# A nanobody against a bacterial ABM domain-containing protein

Target sequence: MNTPAKPLALIAVLKASPGNESALKEALLALVEPTRSEPGNIEYTLFEVRDEHGTFYMRECFKDQAALDAHVATPHYQQFAAASGEWFAEAPRLIFLDQVSN

Starting nanobody, numbered sequentially along the chain: QVQLVESGGGSVQAGGSLRLSCAASGYTDRLQYLGWFRQAPGKEREGVAALRTSDGSTYYADSVKGRFTVSLDNAKNTVYLQMNSLKPEDTALYYCAAIWYEIDGPLISRKYLYWGQGTQVTVSA

The two are predicted to dock like this:
């Protein structure tokens, strides 16, 4: 019997450069269903910041580190990572979170 | 598809030097952090040195400050770890790691998404 996995909670913050807001949004939306279909994905939800058009938060949760590694290895993630660099105003930020409430 | 290939590991006596290389390929012009990590038998993987590509900032574990230097050759997409004054305690499997996001804690291994296969460094007393 395996030890219970510790879920990994993350927020990715992505800002489109001027004129690339729709392209980035569509690319991020295209990640949602393939990521949710990964066996190790618990949550993958895209938000656009109210009153800051072109700034997105991806709220993510994976079962454990192996699930996150598998996500990074998927064709859909790699395709996004390779194609998206020209759309960012600045380097995206990845924030790792510890859950402190139930 | 970021790929990282380490080389330059080997055996050396205490007090010696080695230079590790990590050749990066794929969308490497986007990498924000490049780091070196190590894992000794029975221990957890730990951060050794890292470099932030946007401004050249470097980060070192206290145990290696003054002895190790991380550097980047942009023309070759290669990050180096110059290891001087080596000690038996530096014996480990050394990994190159990268990420294209901004992160807090550039010496924290769990924050890196791309990893090489590792190169062994052995330091004899």
């Amino acid at each position: 019997m395996n030890t219970p996995a510790k879920p990994l909670a993350l927020i990715a913050v992505l800002k489109a450069s001027p004129g690339n807001e729709s392209a980035l949004k569509e690319a991020l939306l295209a990640l949602v269903e393939p990521t949710r279909s990964e066996p190790g994905n618990i949550e993958y939800t895209l938000f656009e910041v109210r009153d800051e058009h072109g700034t997105f938060y991806m709220r993510e949760c994976f079962k454990d580190q192996a699930a996150l590694d598998a996500h990074v290895a998927t064709p859909h993630y790699q395709q996004f990572a390779a194609a998206s660099g020209e759309w960012f105003a600045e380097a995206p930020r990845l924030i790792f979170l510890d859950q402190v409430s139930n | 598809q970021v790929q990282l290939v380490e080389s330059g590991g080997g055996s050396v006596q205490a007090g010696g030097s080695l230079r590790l290389s990590c050749a990066a390929s794929g969308y490497t012009d986007r990498l924000q952090y490049l780091g070196w990590f190590r894992q000794a038998p029975g221990k957890e993987r730990e951060g050794v040195a890292a470099l932030r590509t946007s401004d050249g900032s470097t980060y070192y574990a206290d145990s290696v400050k003054g002895r190790f230097t991380v550097s980047l050759d942009n023309a070759k997409n290669t990050v180096y770890l110059q290891m001087n004054s080596l000690k038996p305690e530096d014996t480990a499997l050394y990994y190159c790691a990268a990420i294209w996001y901004e992160i807090d804690g550039p010496l924290i291994s769990r924050k890196y998404l791309y990893w090489g296969q590792g190169t062994q460094v052995t330091v004899s007393a």

All structures and binding changes here come from computer prediction, not from laboratory measurement.

## CDR3 and its neighbouring loops

The binder's Tyr101 lies against target Pro92, Arg93 and Leu94, while Tyr112, also in CDR3, has no stable contact. Do methionine in place of Tyr101 and phenylalanine in place of Tyr112 weaken or strengthen binding?

Prediction: They strengthen it, and this mutant becomes the parent, the best design so far. Met101 keeps target Pro92 and Leu94 but loses Arg93, and Phe112 stays out of contact. The contacts do not explain the gain.

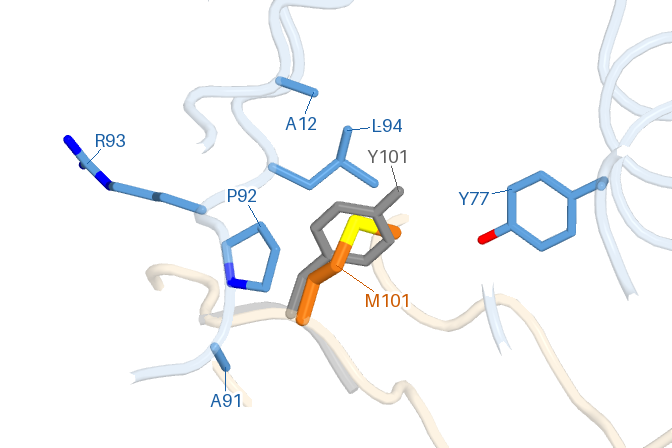
Methionine in place of Tyr101 near target Pro92, Arg93 and Leu94, with the old side chain gray, the new one orange and target residues blue. Dashes in these pictures mark polar contacts in a single prediction; only those that persist from model to model count as bonds in the text.

The parent's Met101 touches target Pro92 and Leu94, and its Tyr114 rests on target Val72. Is binding diminished with phenylalanine in place of Met101 and glutamine in place of Tyr114?

Prediction: Yes, greatly, and the parent stays. No reliable complex emerges. Polar glutamine may cover the valine less well than a ring does, though either substitution could be responsible.

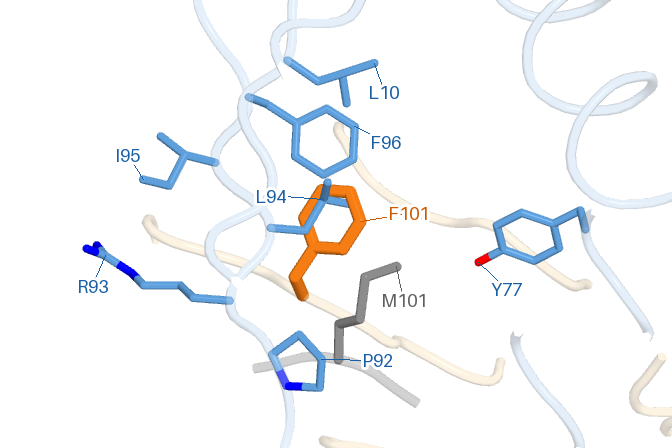
Phenylalanine in place of Met101, laid onto the parent's pose near target Pro92, Arg93 and Leu94.

The binder's Arg30, in CDR1, hydrogen-bonds to the backbone of target Ala82 and touches Gly85. Its Asp104 forms a salt bridge with target Arg93, and its Tyr114 meets target Val72. State whether methionine in place of Arg30, glycine in place of Asp104 and leucine in place of Tyr114 are favourable or unfavourable together.

Prediction: Very unfavourable, with no dependable pose. The new side chains can supply neither the hydrogen bond nor the salt bridge, which may leave the binder poorly anchored.

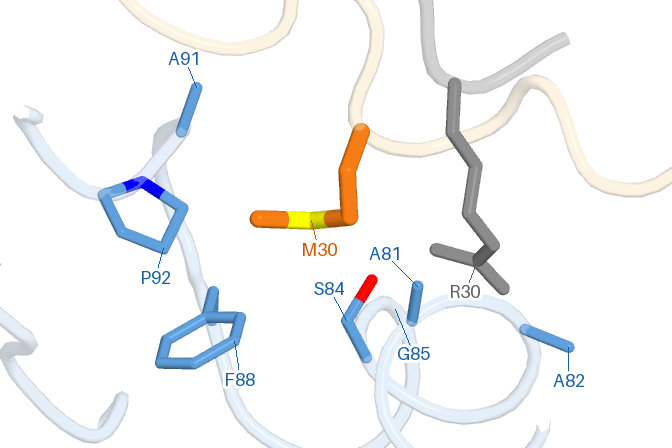
Methionine in place of Arg30, laid onto the parent's pose near target Ala81, Ala82 and Gly85.

The binder's Tyr27 covers target Ala81 and Ala82, its Thr53 in CDR2 has no lasting contact, and its Met101 touches target Pro92 and Leu94. How do leucine in place of Tyr27, arginine in place of Thr53 and phenylalanine in place of Met101 alter recognition?

Prediction: Recognition improves, and all three substitutions enter the parent. Leu27 keeps only target Ala81, Arg53 makes no stable contact, and Phe101 adds target Arg93. The binder's Arg30 shifts its backbone bond from target Ala82 to Ala81. A flat ring may suit the target's strand, though its share of the gain is unknown. Its tolerance here casts suspicion on the earlier Gln114.

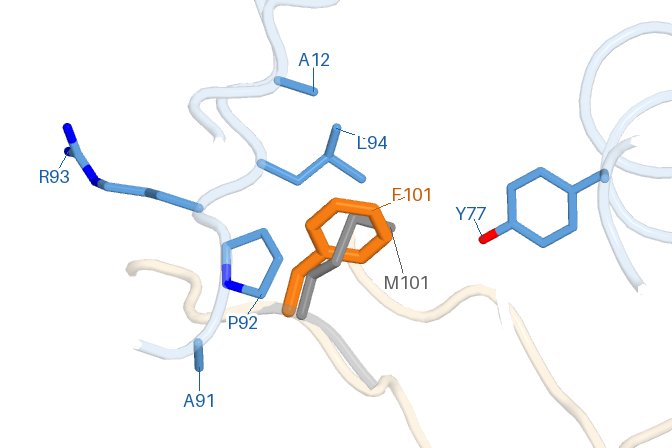
Phenylalanine in place of Met101 beside target Pro92, Arg93 and Leu94.

## The target's helices and Phe96

The parent's Arg30 bonds to the backbone of target Ala81 and touches Gly85, while its Tyr114 contacts target Val72. Are tyrosine in place of Arg30 and methionine in place of Tyr114 harmful or helpful?

Prediction: Very harmful, apparently, and the binder cannot be placed with confidence. Tyrosine may lack arginine's flexible reach to the backbone, and methionine offers the valine no ring.

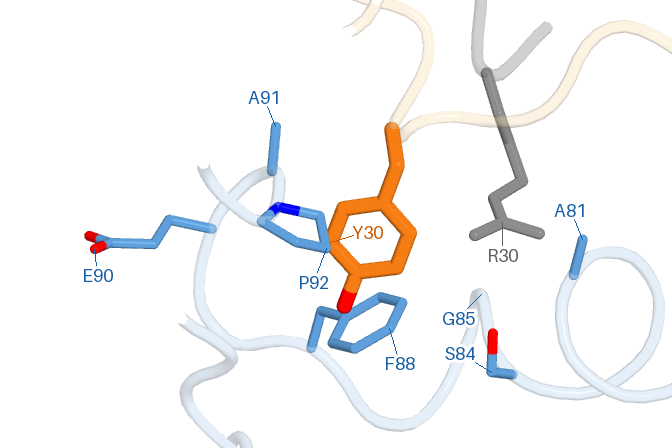
Tyrosine in place of Arg30, laid onto the parent's pose near target Ala81, Ser84 and Gly85.

The binder's Leu27 touches target Ala81, whose backbone accepts the bond from the binder's Arg30. Predict the effect of tyrosine in place of Leu27 and tryptophan in place of Arg30 on complex formation.

Prediction: It is strongly disfavoured. Tyr27 meets target Ala82, and the binder's Trp100 gains contact with target Tyr77, but Trp30 only grazes target Ala81 and Ala82. Since Tyr27 served in earlier parents, losing the arginine is the likelier cause.

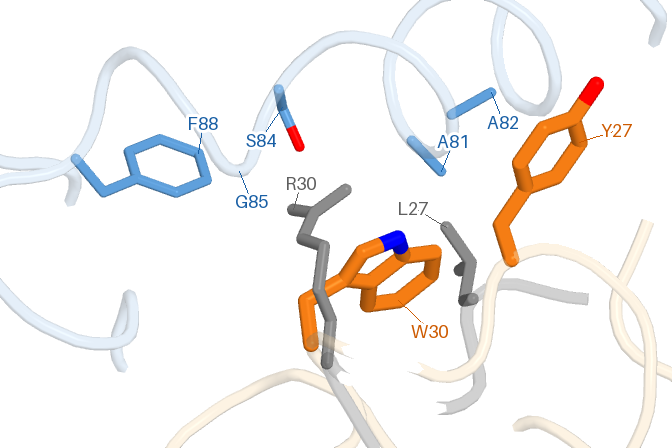
Tryptophan in place of Arg30 and tyrosine in place of Leu27 near target Ala81, Ala82 and Gly85.

The binder's Arg110 brushes target Phe96, and its Leu113 sits against target Leu68 and Val72. Do tyrosine in place of Arg110 and lysine in place of Leu113 weaken or strengthen binding?

Prediction: They weaken it sharply. Tyr110 makes fuller contact with target Phe96, and Lys113 still reaches Leu68 and Val72. A charge on this nonpolar patch is probably costly even when the contacts persist.

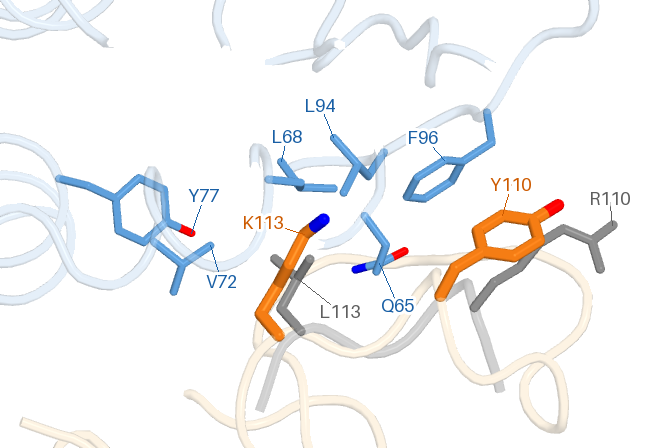
Lysine in place of Leu113 and tyrosine in place of Arg110 near target Leu68, Val72 and Phe96.

The parent holds the backbone of target Ala81 through Arg30, and target Val72 through Tyr114. Is binding diminished with glycine in place of Arg30 and glutamate in place of Tyr114?

Prediction: Yes, severely, and no trustworthy pose remains. Glycine has no side chain to donate a bond, and glutamate would bring charge to a hydrophobic contact. Either could account for the loss.

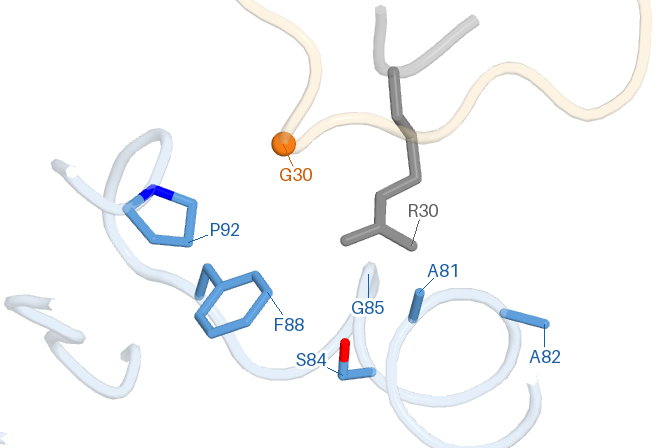
Glycine in place of Arg30, laid onto the parent's pose near target Ala81, Ala82 and Gly85.

## The strand at target Arg93 and the sites around it

The binder's Phe101 spans target Pro92 to Leu94, and its Arg30 meets target Ala81 and Gly85. State whether tyrosine in place of Arg30 with tryptophan in place of Phe101 is favourable or unfavourable.

Prediction: Strongly unfavourable, with the binder's position uncertain. Tryptophan may crowd the strand, but Tyr30 has already appeared in a poor mutant, so ring size cannot be singled out.

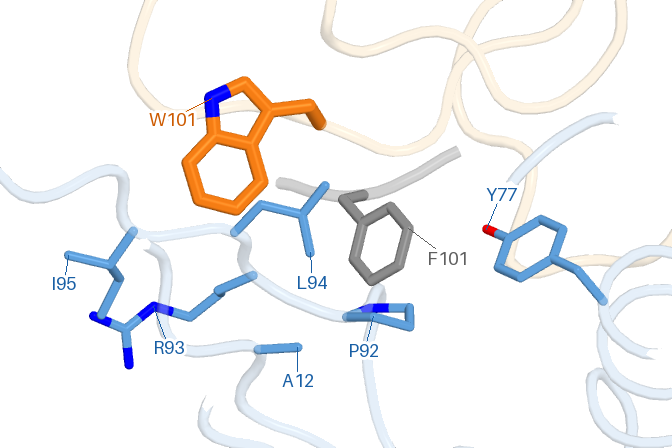
Tryptophan in place of Phe101 near target Pro92, Arg93 and Leu94.

The binder's Glu102 makes backbone-to-backbone hydrogen bonds with target Pro92 and Leu94 and lies along Arg93. Its Ile103 skims target Leu94 and Phe96, and its Asp104 pairs with target Arg93. How do tyrosine in place of Glu102, leucine in place of Ile103 and leucine in place of Asp104 alter recognition?

Prediction: Recognition worsens greatly, and no convincing complex forms. Backbone bonds need no particular side chain in principle, so removing both negative charges beside the target's arginine is a plausible cause.

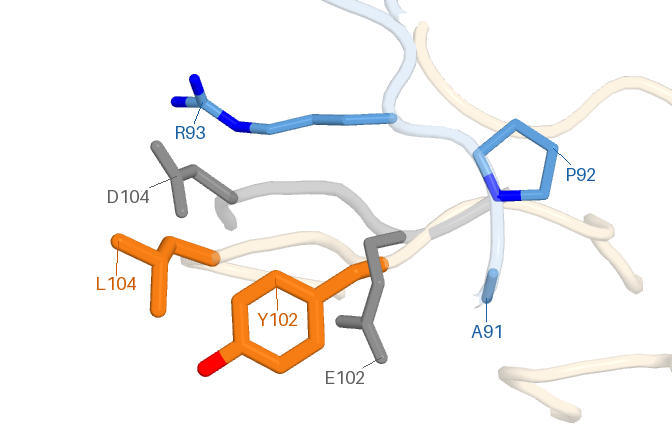
Tyrosine in place of Glu102 and leucine in place of Asp104, laid onto the parent's pose near target Ala91, Pro92 and Arg93.

The parent's Leu27 meets target Ala81, its Phe101 covers target Pro92 to Leu94, and its Lys111 lies on target Phe96. Are isoleucine in place of Leu27, tyrosine in place of Phe101 and leucine in place of Lys111 harmful or helpful?

Prediction: Very harmful, apparently. Yet all those contacts survive, and target Ala82 gains both a contact from Ile27 and a backbone bond from the binder's Arg30. The contacts leave this loss unexplained.

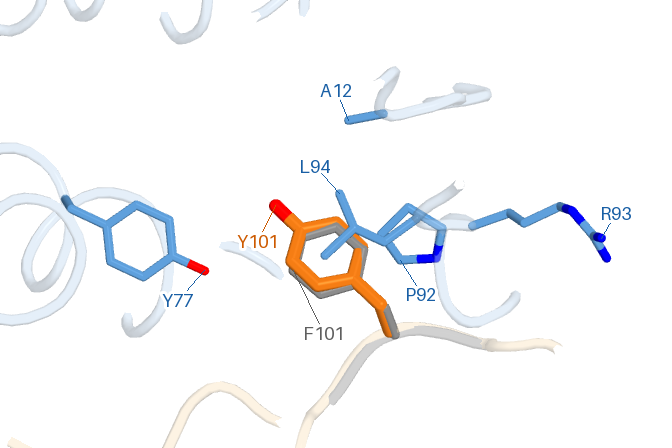
Tyrosine in place of Phe101 beside target Pro92, Arg93 and Leu94.

The binder's Leu27 rests on the target's helix at Ala81, and its Phe101 on the strand at Arg93 and Leu94. Predict the effect of isoleucine in place of Leu27 and leucine in place of Phe101 on complex formation.

Prediction: It is heavily disfavoured, without a reliable pose. Ile27 recurs from the previous mutant, so its branching near the backbone may be unsuitable. Leucine could also lack the reach of phenylalanine or methionine at 101.

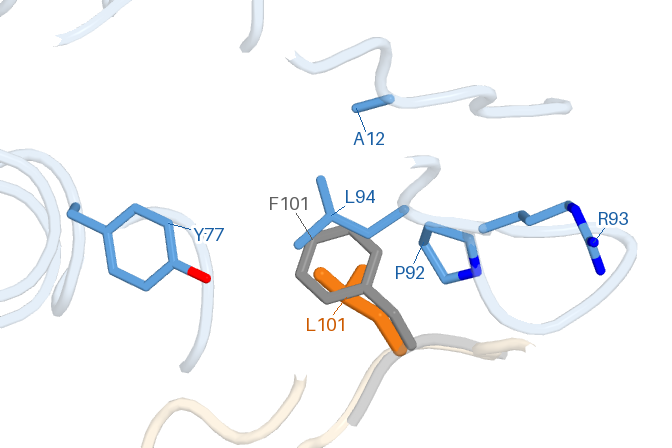
Leucine in place of Phe101 near target Pro92, Arg93 and Leu94.

## The pocket at target Phe80 and its surroundings

The binder's Trp100 hydrogen-bonds to target Tyr77 and nestles among Phe80, Ala81, Phe88 and Pro92. Its Lys111 contacts target Phe96. Do aspartate in place of Trp100 and tyrosine in place of Lys111 weaken or strengthen binding?

Prediction: They weaken it greatly. Tyr111 retains target Phe96, but Asp100 makes only glancing contact with target Tyr77 and Pro92. A short, charged side chain probably leaves this hydrophobic pocket unfilled.

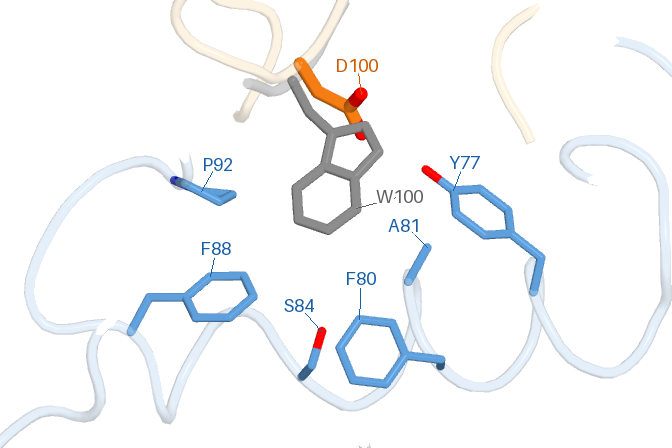
Aspartate in place of Trp100 near target Tyr77, Phe80, Phe88 and Pro92.

The parent's Arg30 bonds to target Ala81, its Trp100 fills the pocket, and its Glu102 runs along target Pro92 to Leu94. Is binding diminished with tryptophan in place of Arg30, aspartate in place of Trp100 and aspartate in place of Glu102?

Prediction: Yes, drastically, and no pose is credible. Trp30 and Asp100 have each featured in a poor mutant, so this says little about shortening the acid at 102.

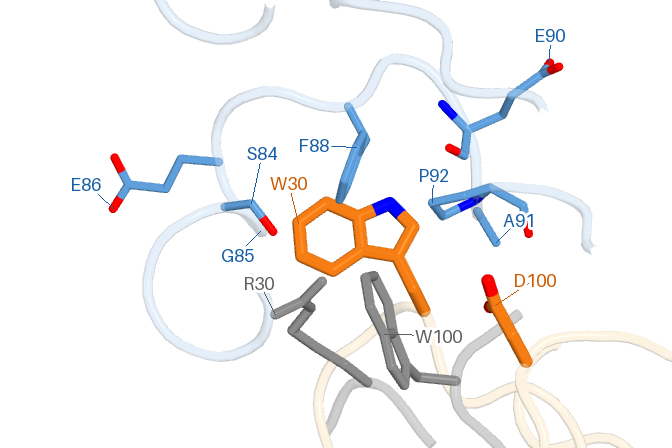
Aspartate in place of Trp100 and tryptophan in place of Arg30, laid onto the parent's pose near target Gly85, Phe88 and Pro92.

The binder's Ile99 lightly touches target Leu94, and its Leu113 bridges target Leu68 and Val72. State whether leucine in place of Ile99 with methionine in place of Leu113 is favourable or unfavourable.

Prediction: Highly unfavourable. Leu99 has no stable contact, and Met113 keeps target Val72 but loses Leu68. Both changes preserve hydrophobicity, which suggests that shape matters at one or both positions.

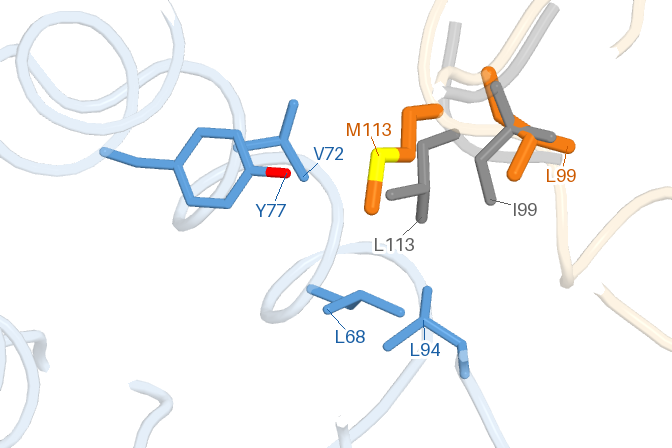
Methionine in place of Leu113 and leucine in place of Ile99 near target Leu68, Val72 and Leu94.

The parent's Arg30 reaches the backbone of target Ala81, while its Ile99 and Phe101 both approach target Leu94. How do asparagine in place of Arg30, threonine in place of Ile99 and proline in place of Phe101 alter recognition?

Prediction: Recognition becomes far worse, with no settled pose. Asparagine may be too short for the backbone bond, and proline may distort CDR3 just where it pairs with the target's strand.

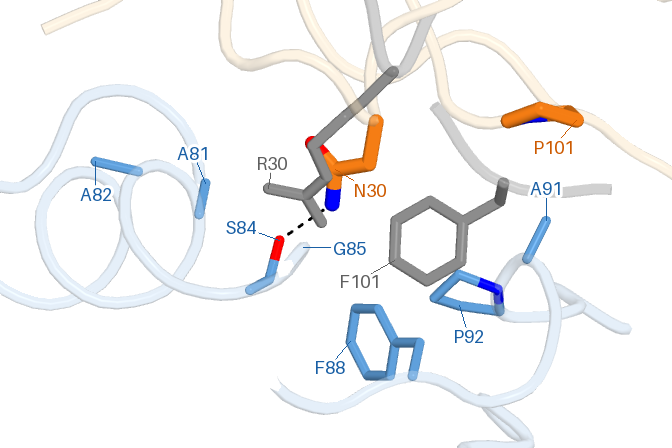
Asparagine in place of Arg30 and proline in place of Phe101 near target Ala81, Gly85 and Pro92.

## Target Phe96, the strand and the Ala81 helix

The binder's Arg110 grazes target Phe96, and its Lys111 lies against the same ring. Are threonine in place of Arg110 and glutamate in place of Lys111 harmful or helpful?

Prediction: Helpful, apparently, and this mutant becomes the parent. Thr110 brushes target Gln65 and Phe96, and Glu111 keeps Phe96. With contacts so similar, the loop's more negative charge may be what helps, though no new salt bridge appears at either position.

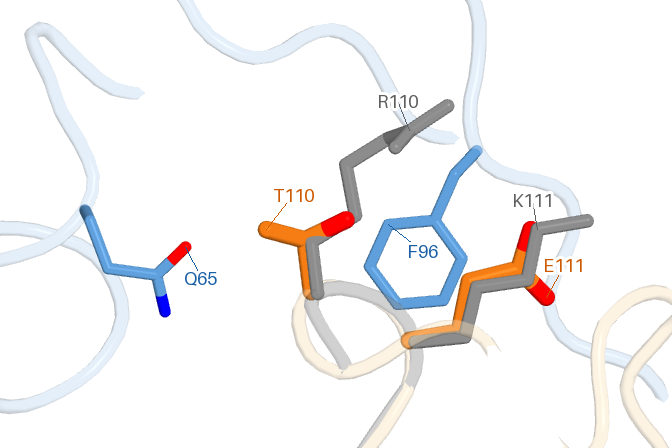
Glutamate in place of Lys111 and threonine in place of Arg110 near target Gln65 and Phe96.

The new parent's Leu27 still touches target Ala81, and its Phe101 target Pro92 to Leu94. Predict the effect of serine in place of Leu27 and serine in place of Phe101 on complex formation.

Prediction: It is strongly disfavoured, and the binder finds no definite placement. Small polar side chains probably give up too much nonpolar contact.

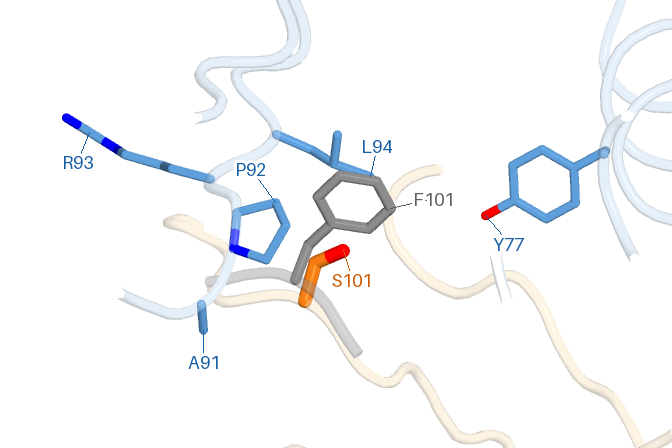
Serine in place of Phe101 near target Pro92, Arg93 and Leu94.

The parent's Arg30 now bonds to target Ser84 and the backbone of Ala82, and its Ile103 skims target Leu94 and Phe96. Do proline in place of Arg30 and proline in place of Ile103 weaken or strengthen binding?

Prediction: They weaken it severely, leaving no reliable complex. Proline cannot donate arginine's hydrogen bonds, and it may also bend either loop out of shape.

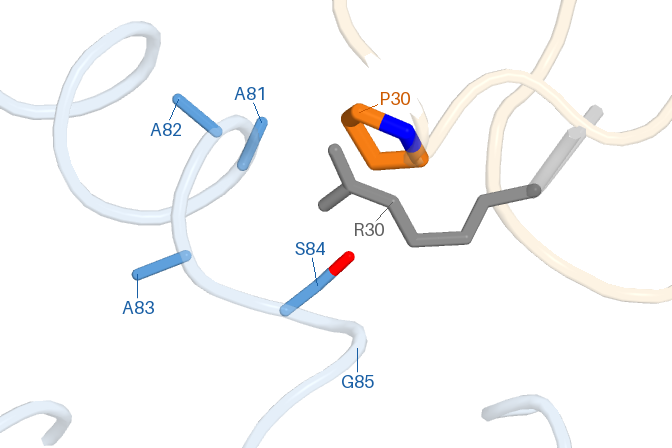
Proline in place of Arg30 near target Ala81, Ala82 and Ser84.

## The whole interface

The best design carries Leu27, Arg53, Phe101, Thr110, Glu111 and Phe112. It has a confidently modelled interface and is predicted to bind far better than the starting nanobody.

Its sequence: QVQLVESGGGSVQAGGSLRLSCAASGLTDRLQYLGWFRQAPGKEREGVAALRRSDGSTYYADSVKGRFTVSLDNAKNTVYLQMNSLKPEDTALYYCAAIWFEIDGPLISTEFLYWGQGTQVTVSA

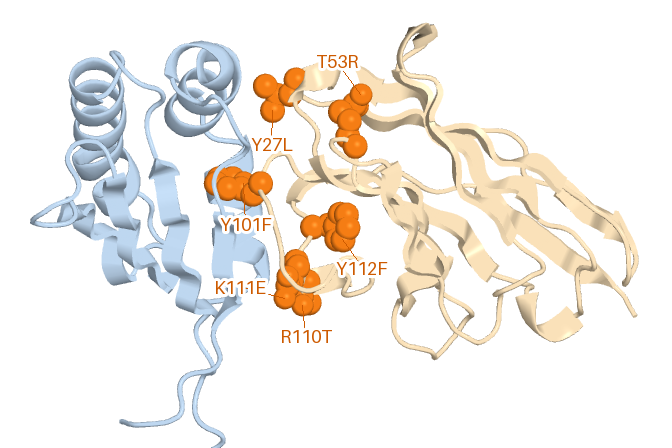
The final complex, with the target pale blue, the binder pale orange and side chains that differ from the start as orange spheres.

The predictions favour a binder with Trp100 in the hydrophobic pocket at target Phe80 and Phe88, hydrogen-bonded to Tyr77. Along the target's Pro92 to Leu94, they favour phenylalanine at binder position 101, backbone pairing by Glu102 and a salt bridge from Asp104 to target Arg93. The target's helices appear to suit a long hydrogen-bond donor, Arg30, at Ala82 and Ser84, and branched, nonpolar Leu113 at Leu68 and Val72. They also suit aromatic Tyr114, which in the best design both covers target Val72 and bonds to Tyr77. At the rim, the favoured design has Leu27 on target Ala81, and Thr110 and Glu111 by target Phe96.

Every substitution was tested in combination, so individual roles remain inferences. Still, the predictions argue against replacing the binder's Arg30 or Tyr114, removing its acids beside target Arg93, putting charge at 100 or 113, or placing proline in the contacting loops.